Mutating an antibody Fv against a bacterial ferredoxin

An arginine on a helix, offering both a positive charge and a long stem to pack against, is the most distinctive residue of this site on 2Fe-2S ferredoxin-5 from Aneurinibacillus. The site also includes small helical residues, loops bearing aspartates and prolines, and several strands.

The target sequence: MAKVTFVPSGRSVEARQGETILRAASRARVPITQRCGGNGSCTMCKVRIDGDSKVSPPCEIEKRWISSAELARGVRLACQTKIQGTTRVSLPQSKLAAVVQAQLAEQRERREGQEKTQE

The starting Fv: VH: QVQLQQSGPRLVRPSQTLSLTCAISGDSVSSHYQIWSWIRQSPSRGLEWLGRTHVYIPEFNKYAVSVESRITVNPDTSRNQFTLQLNSVTPEDTALYYCARAGYGFSEGYALKYWGQGTLVTVSS VL: QSALTQPASVSGSPGQSITISCTGTSSDVGGFDEVHWYQQHPDKAPKVLLYEVSERASGVSSRFSGSKSGNTASLTISGLQAEDQADYHCQSRDSDDRRVFGGGTKLTVL

Predicted starting complex, target first:
Amino acid sequence: MAKVTFVPSGRSVEARQGETILRAASRARVPITQRCGGNGSCTMCKVRIDGDSKVSPPCEIEKRWISSAELARGVRLACQTKIQGTTRVSLPQSKLAAVVQAQLAEQRERREGQEKTQE
Amino acid sequence: QVQLQQSGPRLVRPSQTLSLTCAISGDSVSSHYQIWSWIRQSPSRGLEWLGRTHVYIPEFNKYAVSVESRITVNPDTSRNQFTLQLNSVTPEDTALYYCARAGYGFSEGYALKYWGQGTLVTVSS
Amino acid sequence: QSALTQPASVSGSPGQSITISCTGTSSDVGGFDEVHWYQQHPDKAPKVLLYEVSERASGVSSRFSGSKSGNTASLTISGLQAEDQADYHCQSRDSDDRRVFGGGTKLTVL
Repeated sequence: MAKVTFVPSGRSVEARQGETILRAASRARVPITQRCGGNGSCTMCKVRIDGDSKVSPPCEIEKRWISSAELARGVRLACQTKIQGTTRVSLPQSKLAAVVQAQLAEQRERREGQEKTQE
Repeated sequence: QVQLQQSGPRLVRPSQTLSLTCAISGDSVSSHYQIWSWIRQSPSRGLEWLGRTHVYIPEFNKYAVSVESRITVNPDTSRNQFTLQLNSVTPEDTALYYCARAGYGFSEGYALKYWGQGTLVTVSS
Repeated sequence: QSALTQPASVSGSPGQSITISCTGTSSDVGGFDEVHWYQQHPDKAPKVLLYEVSERASGVSSRFSGSKSGNTASLTISGLQAEDQADYHCQSRDSDDRRVFGGGTKLTVL
């Protein structure tokens, strides 16, 4: 079992070796706002992996749709990346998702003061 | 702890090949997301990035324009090290040479976090 | 590929704030947030201070801050201390994903 941590939420889950990041995110209640699949595109589930993470090497599908510069910087497809050890995952946000998160952060600040996601 | 230990000659004659080695401890040169780099420093040009290699993504390998016709950076997974070869050196290649690893991941960006101790190489007859 | 432009030297007295500029083009400093700052003491390898324009590396004092406007990035050191006397280097990427350093700035603490 390996700990998978998602940022910025801070949620984590224990994952089996070979489990995909997409599946681990679902179990951790971490939404991946991009869809995997469709008209042959897998780029909708892009995430970034911390360099200390232990995951499967990039597969051919990933190499086809993700540039070498992005791959070297830890950009992966959550549906294709298998957990092999301790893993930290950062999620990209759409402009629409960022607006929604900023509005929710305003509501939370009025109750207690906490995390901001506007930018 | 990641540590980078350099070795190589201090004197190289013009037209020869400069070869330097960077041995890695506390990490693996074949780590999936690590970027292994060479940098040099001289009084006249300051810090100068020379190039990088990535074991699993060779398409990401890149070299500075000033040296790209003469340079090779090679990982050596059996010895957990990577090397610099710079062909056809001239006195203008005299510099303090560093190996480095980018601080991979979003906690350090891709800044050069780990540096070797430096090797001063003089190119002269 | 041209080096980024930094002042050759700056100076300040203890307790003052100083700013070191790093000017490139729209194809490097202006085009990407991969702008990093390194501190280098004599006879030592550079040490990362800031990455991604404004993020402090682990263990770096909040006296160091960074910003970017247009094609110019800036490193600001507040509450200047004697140990801040060092060389400071900026680094960016260009459009071909090559790394580009600035010429370096010698900071003297008076």

Every structure and outcome here was computed rather than measured, and would need checking at the bench. Binder residues are marked HC or LC for heavy or light chain, and unmarked residues belong to the target. Numbering is sequential along each chain, not an antibody scheme. Each candidate was compared with its parent, the best design up to that point.

Think of HC Ile57Arg as a downgrade to predicted binding. It put a long, charged side chain in place of a branched hydrophobic one in CDR-H2. Neither this candidate nor the starting Fv could be placed reliably on the target, so contacts offered no explanation. The mutation was dropped.

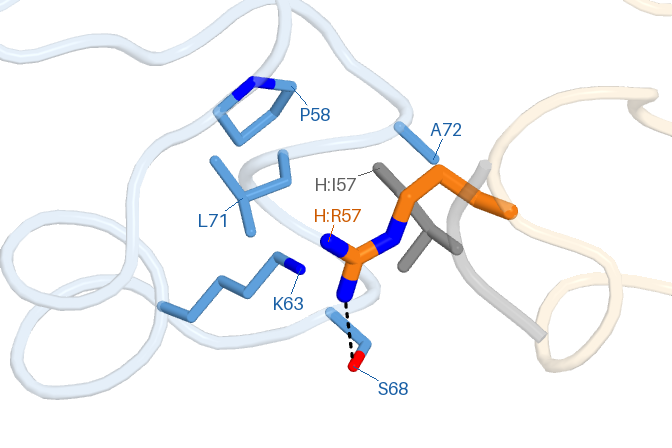
HC Ile57Arg, with the old side chain gray, the new one orange, and target Pro58, Lys63, Ser68, Leu71 and Ala72 blue. The close-ups each come from a single predicted structure, whose polar contacts are dashed; the description keeps to bonds found in a majority of the models.

Here's the takeaway for HC Ile57Tyr: predicted binding deteriorated. With an aromatic ring at the same position, there was still no trustworthy complex to interpret, and the starting Fv remained the parent.

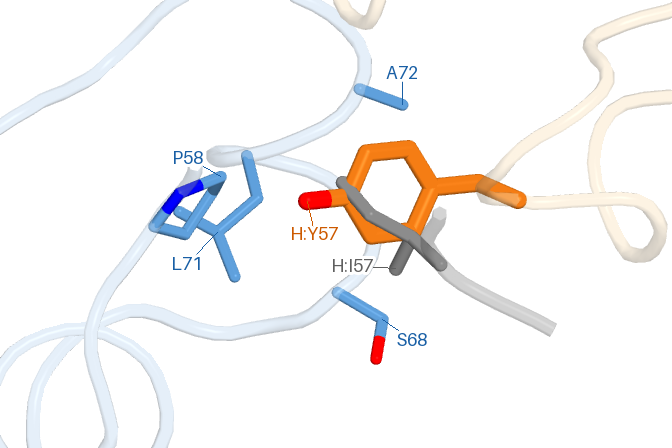
HC Ile57Tyr with target Pro58, Ser68, Leu71 and Ala72.

With HC Tyr104Ser in place, the target was predicted to be engaged far better than by the parent. A well-defined complex appeared, in which this CDR-H3 serine hydrogen-bonded to Asp50, lay against Gly51 and shared a backbone-to-backbone hydrogen bond with it. A small side chain probably let the two loops approach more closely than tyrosine had allowed. This candidate became the parent.

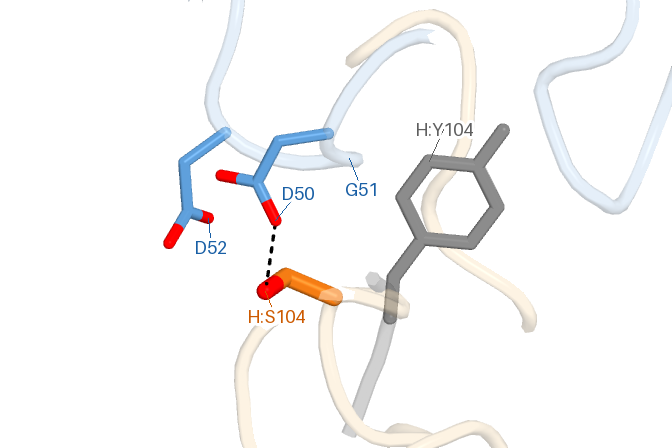
HC Tyr104Ser with target Asp50, Gly51 and Asp52, the old binder overlaid on the new pose.

The model's verdict on HC Glu59Gln was impaired binding. Both side chains only grazed Ser68 from CDR-H2, but neighbouring HC Phe60 lost its packing on that serine. That shift or the missing negative charge may have mattered, though the direct contacts explained little. The glutamate stayed.

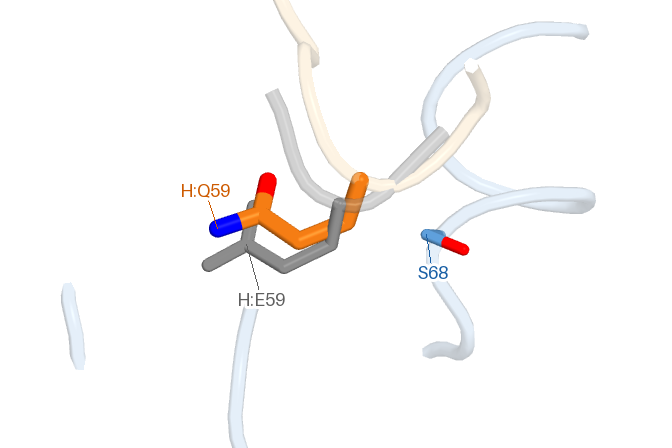
HC Glu59Gln with target Ser68.

With HC Phe106Thr, the candidate ranked alongside the parent in predicted binding. The CDR-H3 phenylalanine had spread across Val7, Ile49, Asp50, Arg88, Val89 and Ser90. Threonine packed only on Asp50 and Arg88, and HC Tyr33 lost contact with Ile49. However, the backbone hydrogen bond to Asp50 survived and the new hydroxyl added another, which may have compensated. The parent was kept.

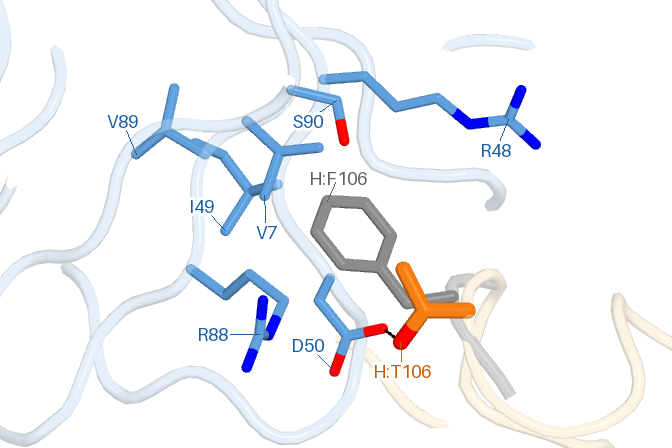
HC Phe106Thr with target Val7, Ile49, Asp50, Arg88, Val89 and Ser90.

Next came HC Tyr33Trp + HC Phe60Gln, which badly underperformed the parent in modelled binding. In CDR-H1, the tyrosine had touched Ile49, Gly51, Val55 and Gly74 and hydrogen-bonded to Arg76. In CDR-H2, the phenylalanine had covered helical Ser68, Ala69 and Ala72. The candidate had no reliable placement and was discarded. Extra bulk at the first position or lost hydrophobic cover at the second could have been responsible.

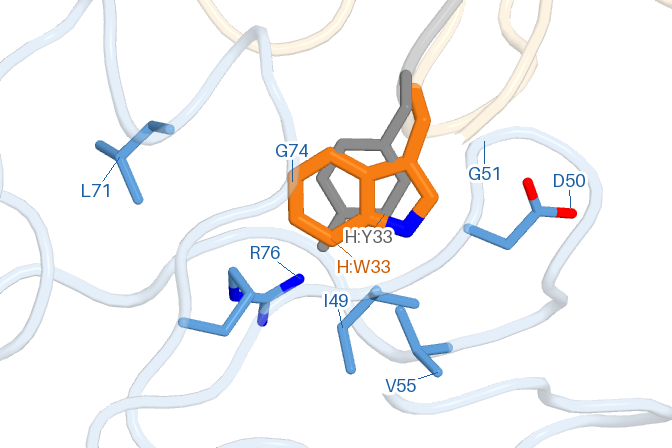
HC Tyr33Trp with target Ile49, Gly51, Val55, Gly74 and Arg76, the candidate overlaid on the parent's pose.

Think of HC Ile57Tyr, now tried alongside HC Ser104, as a large downgrade to predicted binding. Isoleucine had nestled among Pro58, Ser68, Leu71 and Ala72, whereas tyrosine left the complex undefined. The longer, rigid side chain was probably too big for that patch, and isoleucine stayed.

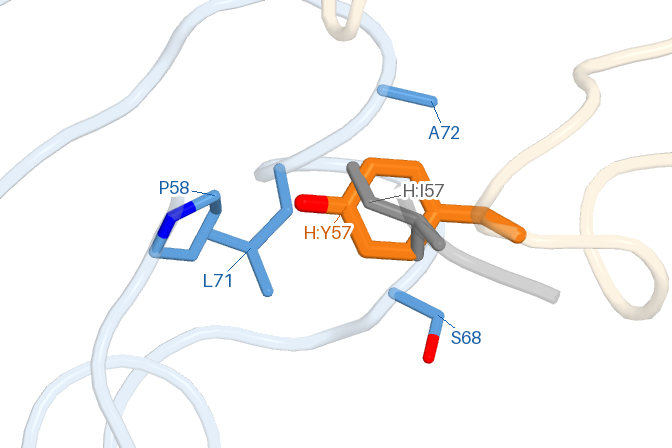
HC Ile57Tyr beside target Pro58, Ser68, Leu71 and Ala72.

The takeaway for HC Phe60Leu + HC Tyr110Gln was that predicted binding deteriorated sharply. The pair removed one ring that had covered the target helix and another, in CDR-H3, that had leaned on Arg73 and hydrogen-bonded to its backbone. No dependable complex remained, and the blame could not be divided. Neither mutation was kept.

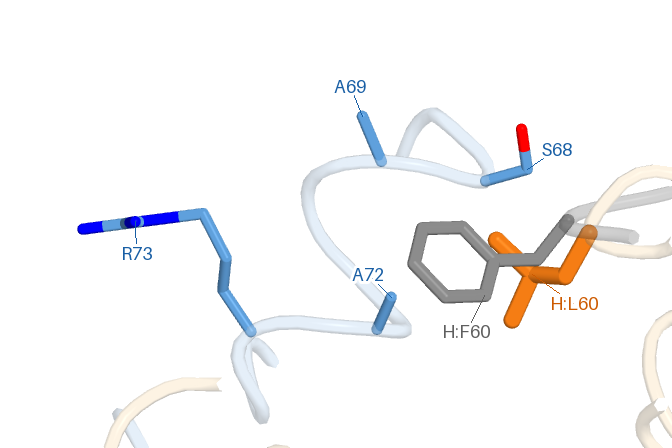
HC Phe60Leu with target Ser68, Ala69, Ala72 and Arg73.

With HC Tyr33Leu in place, the modelled Fv engaged the target better than the parent did. Leucine kept the packing on Ile49 and Gly51 while giving up Val55, Gly74 and the hydrogen bond to Arg76. Those losses did not explain a gain, though a compact nonpolar side chain may have fitted more easily. This became the parent.

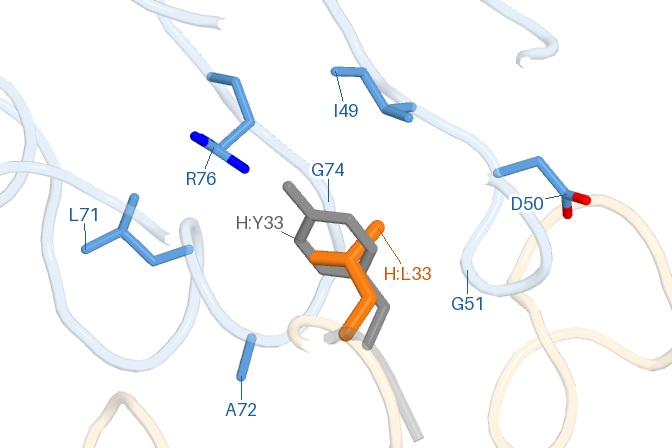
HC Tyr33Leu with target Ile49, Gly51, Gly74 and Arg76.

For HC His32Leu + HC Gln34Arg, the model returned improved binding. In CDR-H1, histidine had touched Pro57, and leucine reached Val55 as well. Arginine preserved glutamine's hydrogen bond to the Gly51 backbone and replaced its hydrogen bond to Asp52 with a salt bridge. Meanwhile, HC Arg101 lost its own salt bridge to Asp52, and HC Ser104 lost its Asp50 hydrogen bond and Asp52 packing. The added hydrophobic contact, the new charge pairing or both apparently outweighed those costs. The pair was carried forward.

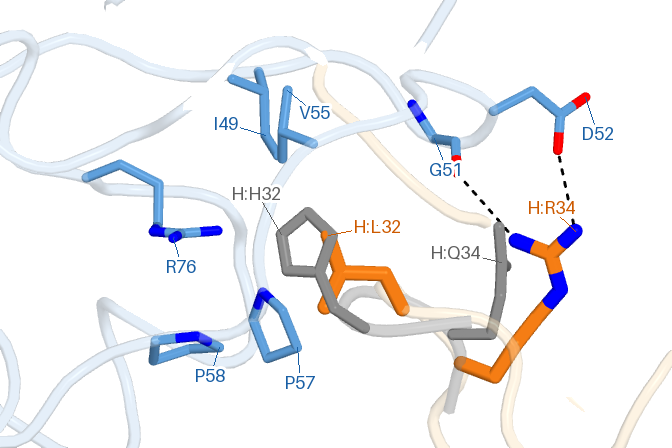
HC His32Leu + HC Gln34Arg with target Gly51, Asp52, Val55 and Pro57.

With HC Phe60Leu + HC Phe106Pro, the candidate ranked far below the parent as a predicted binder. The rings covering the helix and the strand patch were both gone, and the Fv could no longer be placed with confidence. Proline lacks the amide hydrogen for a backbone bond to Asp50, but HC Phe60Leu had also featured in an earlier large loss, so either could have been the cause. Both were dropped.

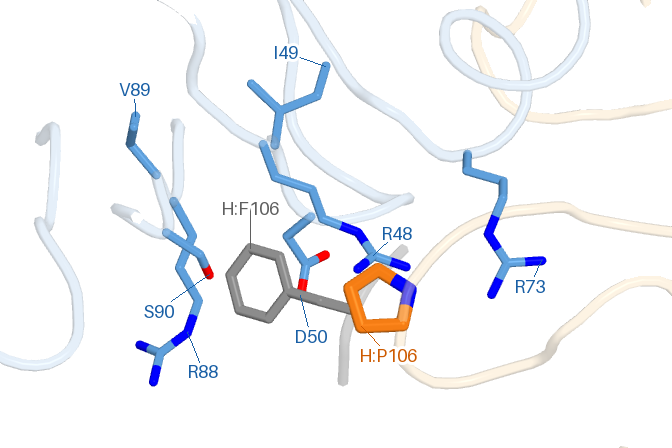
HC Phe106Pro with target Arg48, Ile49, Asp50, Arg88, Val89 and Ser90.

Then came HC Ile57Leu, which roughly matched the parent in computed binding. Leucine held on to Pro58, Leu71 and Ala72 but lost Ser68, while LC Asp97 gained contact with Ala69. An aliphatic side chain of the same size seemed acceptable here, but the parent stayed unchanged.

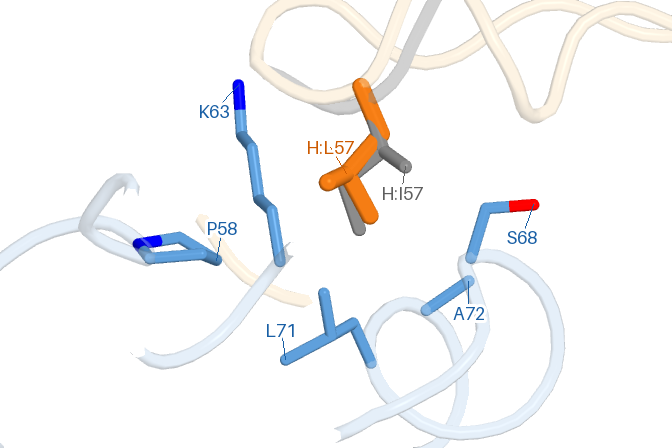
HC Ile57Leu with target Pro58, Ser68, Leu71 and Ala72.

Think of HC Phe60Val + HC Tyr110Phe as a step down in predicted binding. Valine stayed on the helix, trading Ala69 for Leu71. The new phenylalanine packed against Ala72 and Arg73 but had no hydroxyl to bond to the Arg73 backbone. Elsewhere, HC Glu59 gained packing and a salt bridge with Lys63, HC Leu33 exchanged Gly74 for Ser53, HC His54 lost Ala72 and HC Ile57 lost Ser68. With so much rearranged, neither mutation could be singled out, and the pair was set aside.

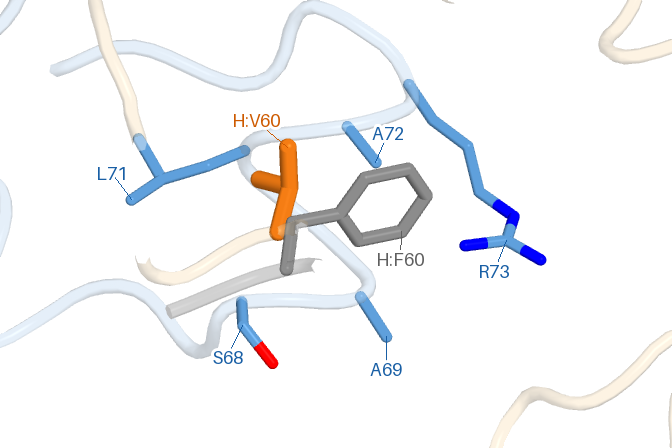
HC Phe60Val with target Ser68, Ala69, Leu71, Ala72 and Arg73.

Here's the takeaway for HC Leu33Gln + LC Asp97Trp: modelled binding weakened. Leucine had rested on Ile49, Gly51 and, in this parent, Gly74. Glutamine gave up the Ile49 packing but hydrogen-bonded to the backbones of Ile49, Asp50 and Gly74. In CDR-L3, tryptophan replaced a salt bridge to Arg73 with packing on Ala69 and Arg73, and LC Arg93 no longer sat near that like charge. Burying a polar amide or losing the salt bridge may have cost more than was gained. The parent was retained.

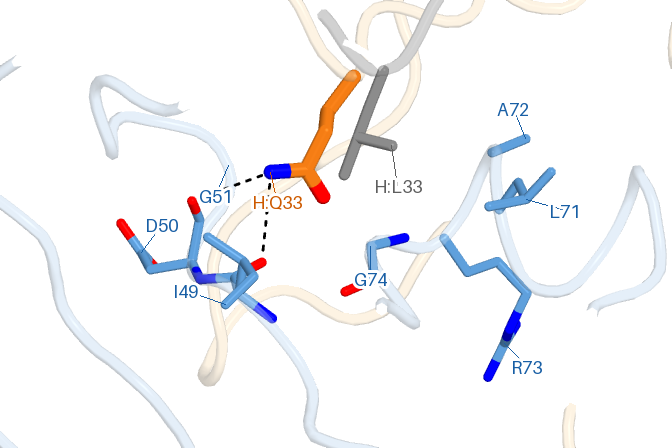
HC Leu33Gln with target Ile49, Asp50, Gly51 and Gly74.

With HC Phe106Tyr in place, predicted engagement was worse than the parent's. Phenylalanine had covered Val7, Arg48 through Asp50, and Arg88 through Ser90. Tyrosine merely brushed Asp50 and Ser90, without the backbone hydrogen bond to Asp50. The added hydroxyl probably could not be accommodated and displaced the residue, so phenylalanine stayed.

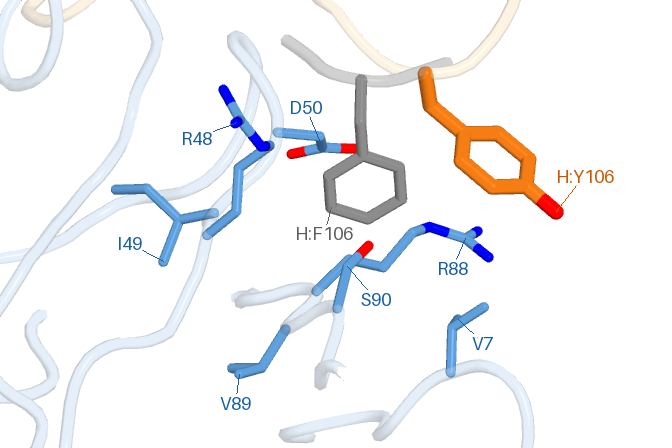
HC Phe106Tyr with target Val7, Arg48, Ile49, Asp50, Arg88, Val89 and Ser90.

Model output for HC Leu33Tyr + LC Arg99Trp was essentially unaltered binding. Tyrosine kept the contacts with Ile49, Gly51 and Gly74 and restored the hydrogen bond to Arg76. Tryptophan removed a CDR-L3 positive charge near Arg73 but hardly touched that residue. Since leucine had earlier beaten tyrosine, reduced repulsion may have offset a cost in the heavy chain, although LC Arg99Trp was never tested alone. The pair was not adopted.

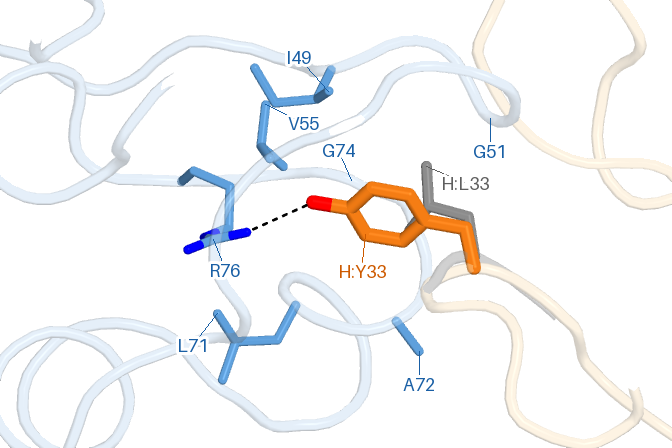
HC Leu33Tyr with target Ile49, Gly51, Gly74 and Arg76.

The best design overall therefore carried HC His32Leu + HC Tyr33Leu + HC Gln34Arg + HC Tyr104Ser. It had a confidently modelled interface and was predicted to bind far better than the starting Fv.

Its sequence: VH: QVQLQQSGPRLVRPSQTLSLTCAISGDSVSSLLRIWSWIRQSPSRGLEWLGRTHVYIPEFNKYAVSVESRITVNPDTSRNQFTLQLNSVTPEDTALYYCARAGSGFSEGYALKYWGQGTLVTVSS VL: QSALTQPASVSGSPGQSITISCTGTSSDVGGFDEVHWYQQHPDKAPKVLLYEVSERASGVSSRFSGSKSGNTASLTISGLQAEDQADYHCQSRDSDDRRVFGGGTKLTVL

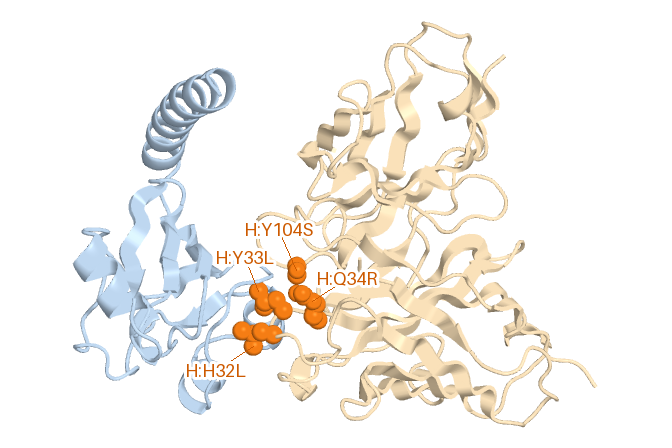
The whole final complex, with the target pale blue, the binder pale orange and side chains that differ from the start as orange spheres.

For this target, the predictions favored above all a small serine over tyrosine at HC 104, beside the loop from Asp50 to Asp52. In CDR-H1, they favored leucine at HC 33 against Ile49 and Gly51 and, as a pair, leucine at HC 32 on Val55 and Pro57 with arginine at HC 34 opposite Asp52. HC 106 accepted either a broadly packed phenylalanine or a hydrogen-bonding threonine, both preserving the backbone bond to Asp50, which HC Ser107 also held in the final complex.

On the helix, the predictions favored isoleucine or leucine at HC 57 and keeping HC Phe60 and HC Tyr110, although those rings were only changed in double mutants. LC Glu34 and LC Asp97 supplied acidic partners for Arg73. The single changes to avoid were tyrosine or arginine at HC 57, glutamine at HC 59 and tyrosine at HC 106, and extra hydrogen bonds alone were no guarantee of better predicted binding.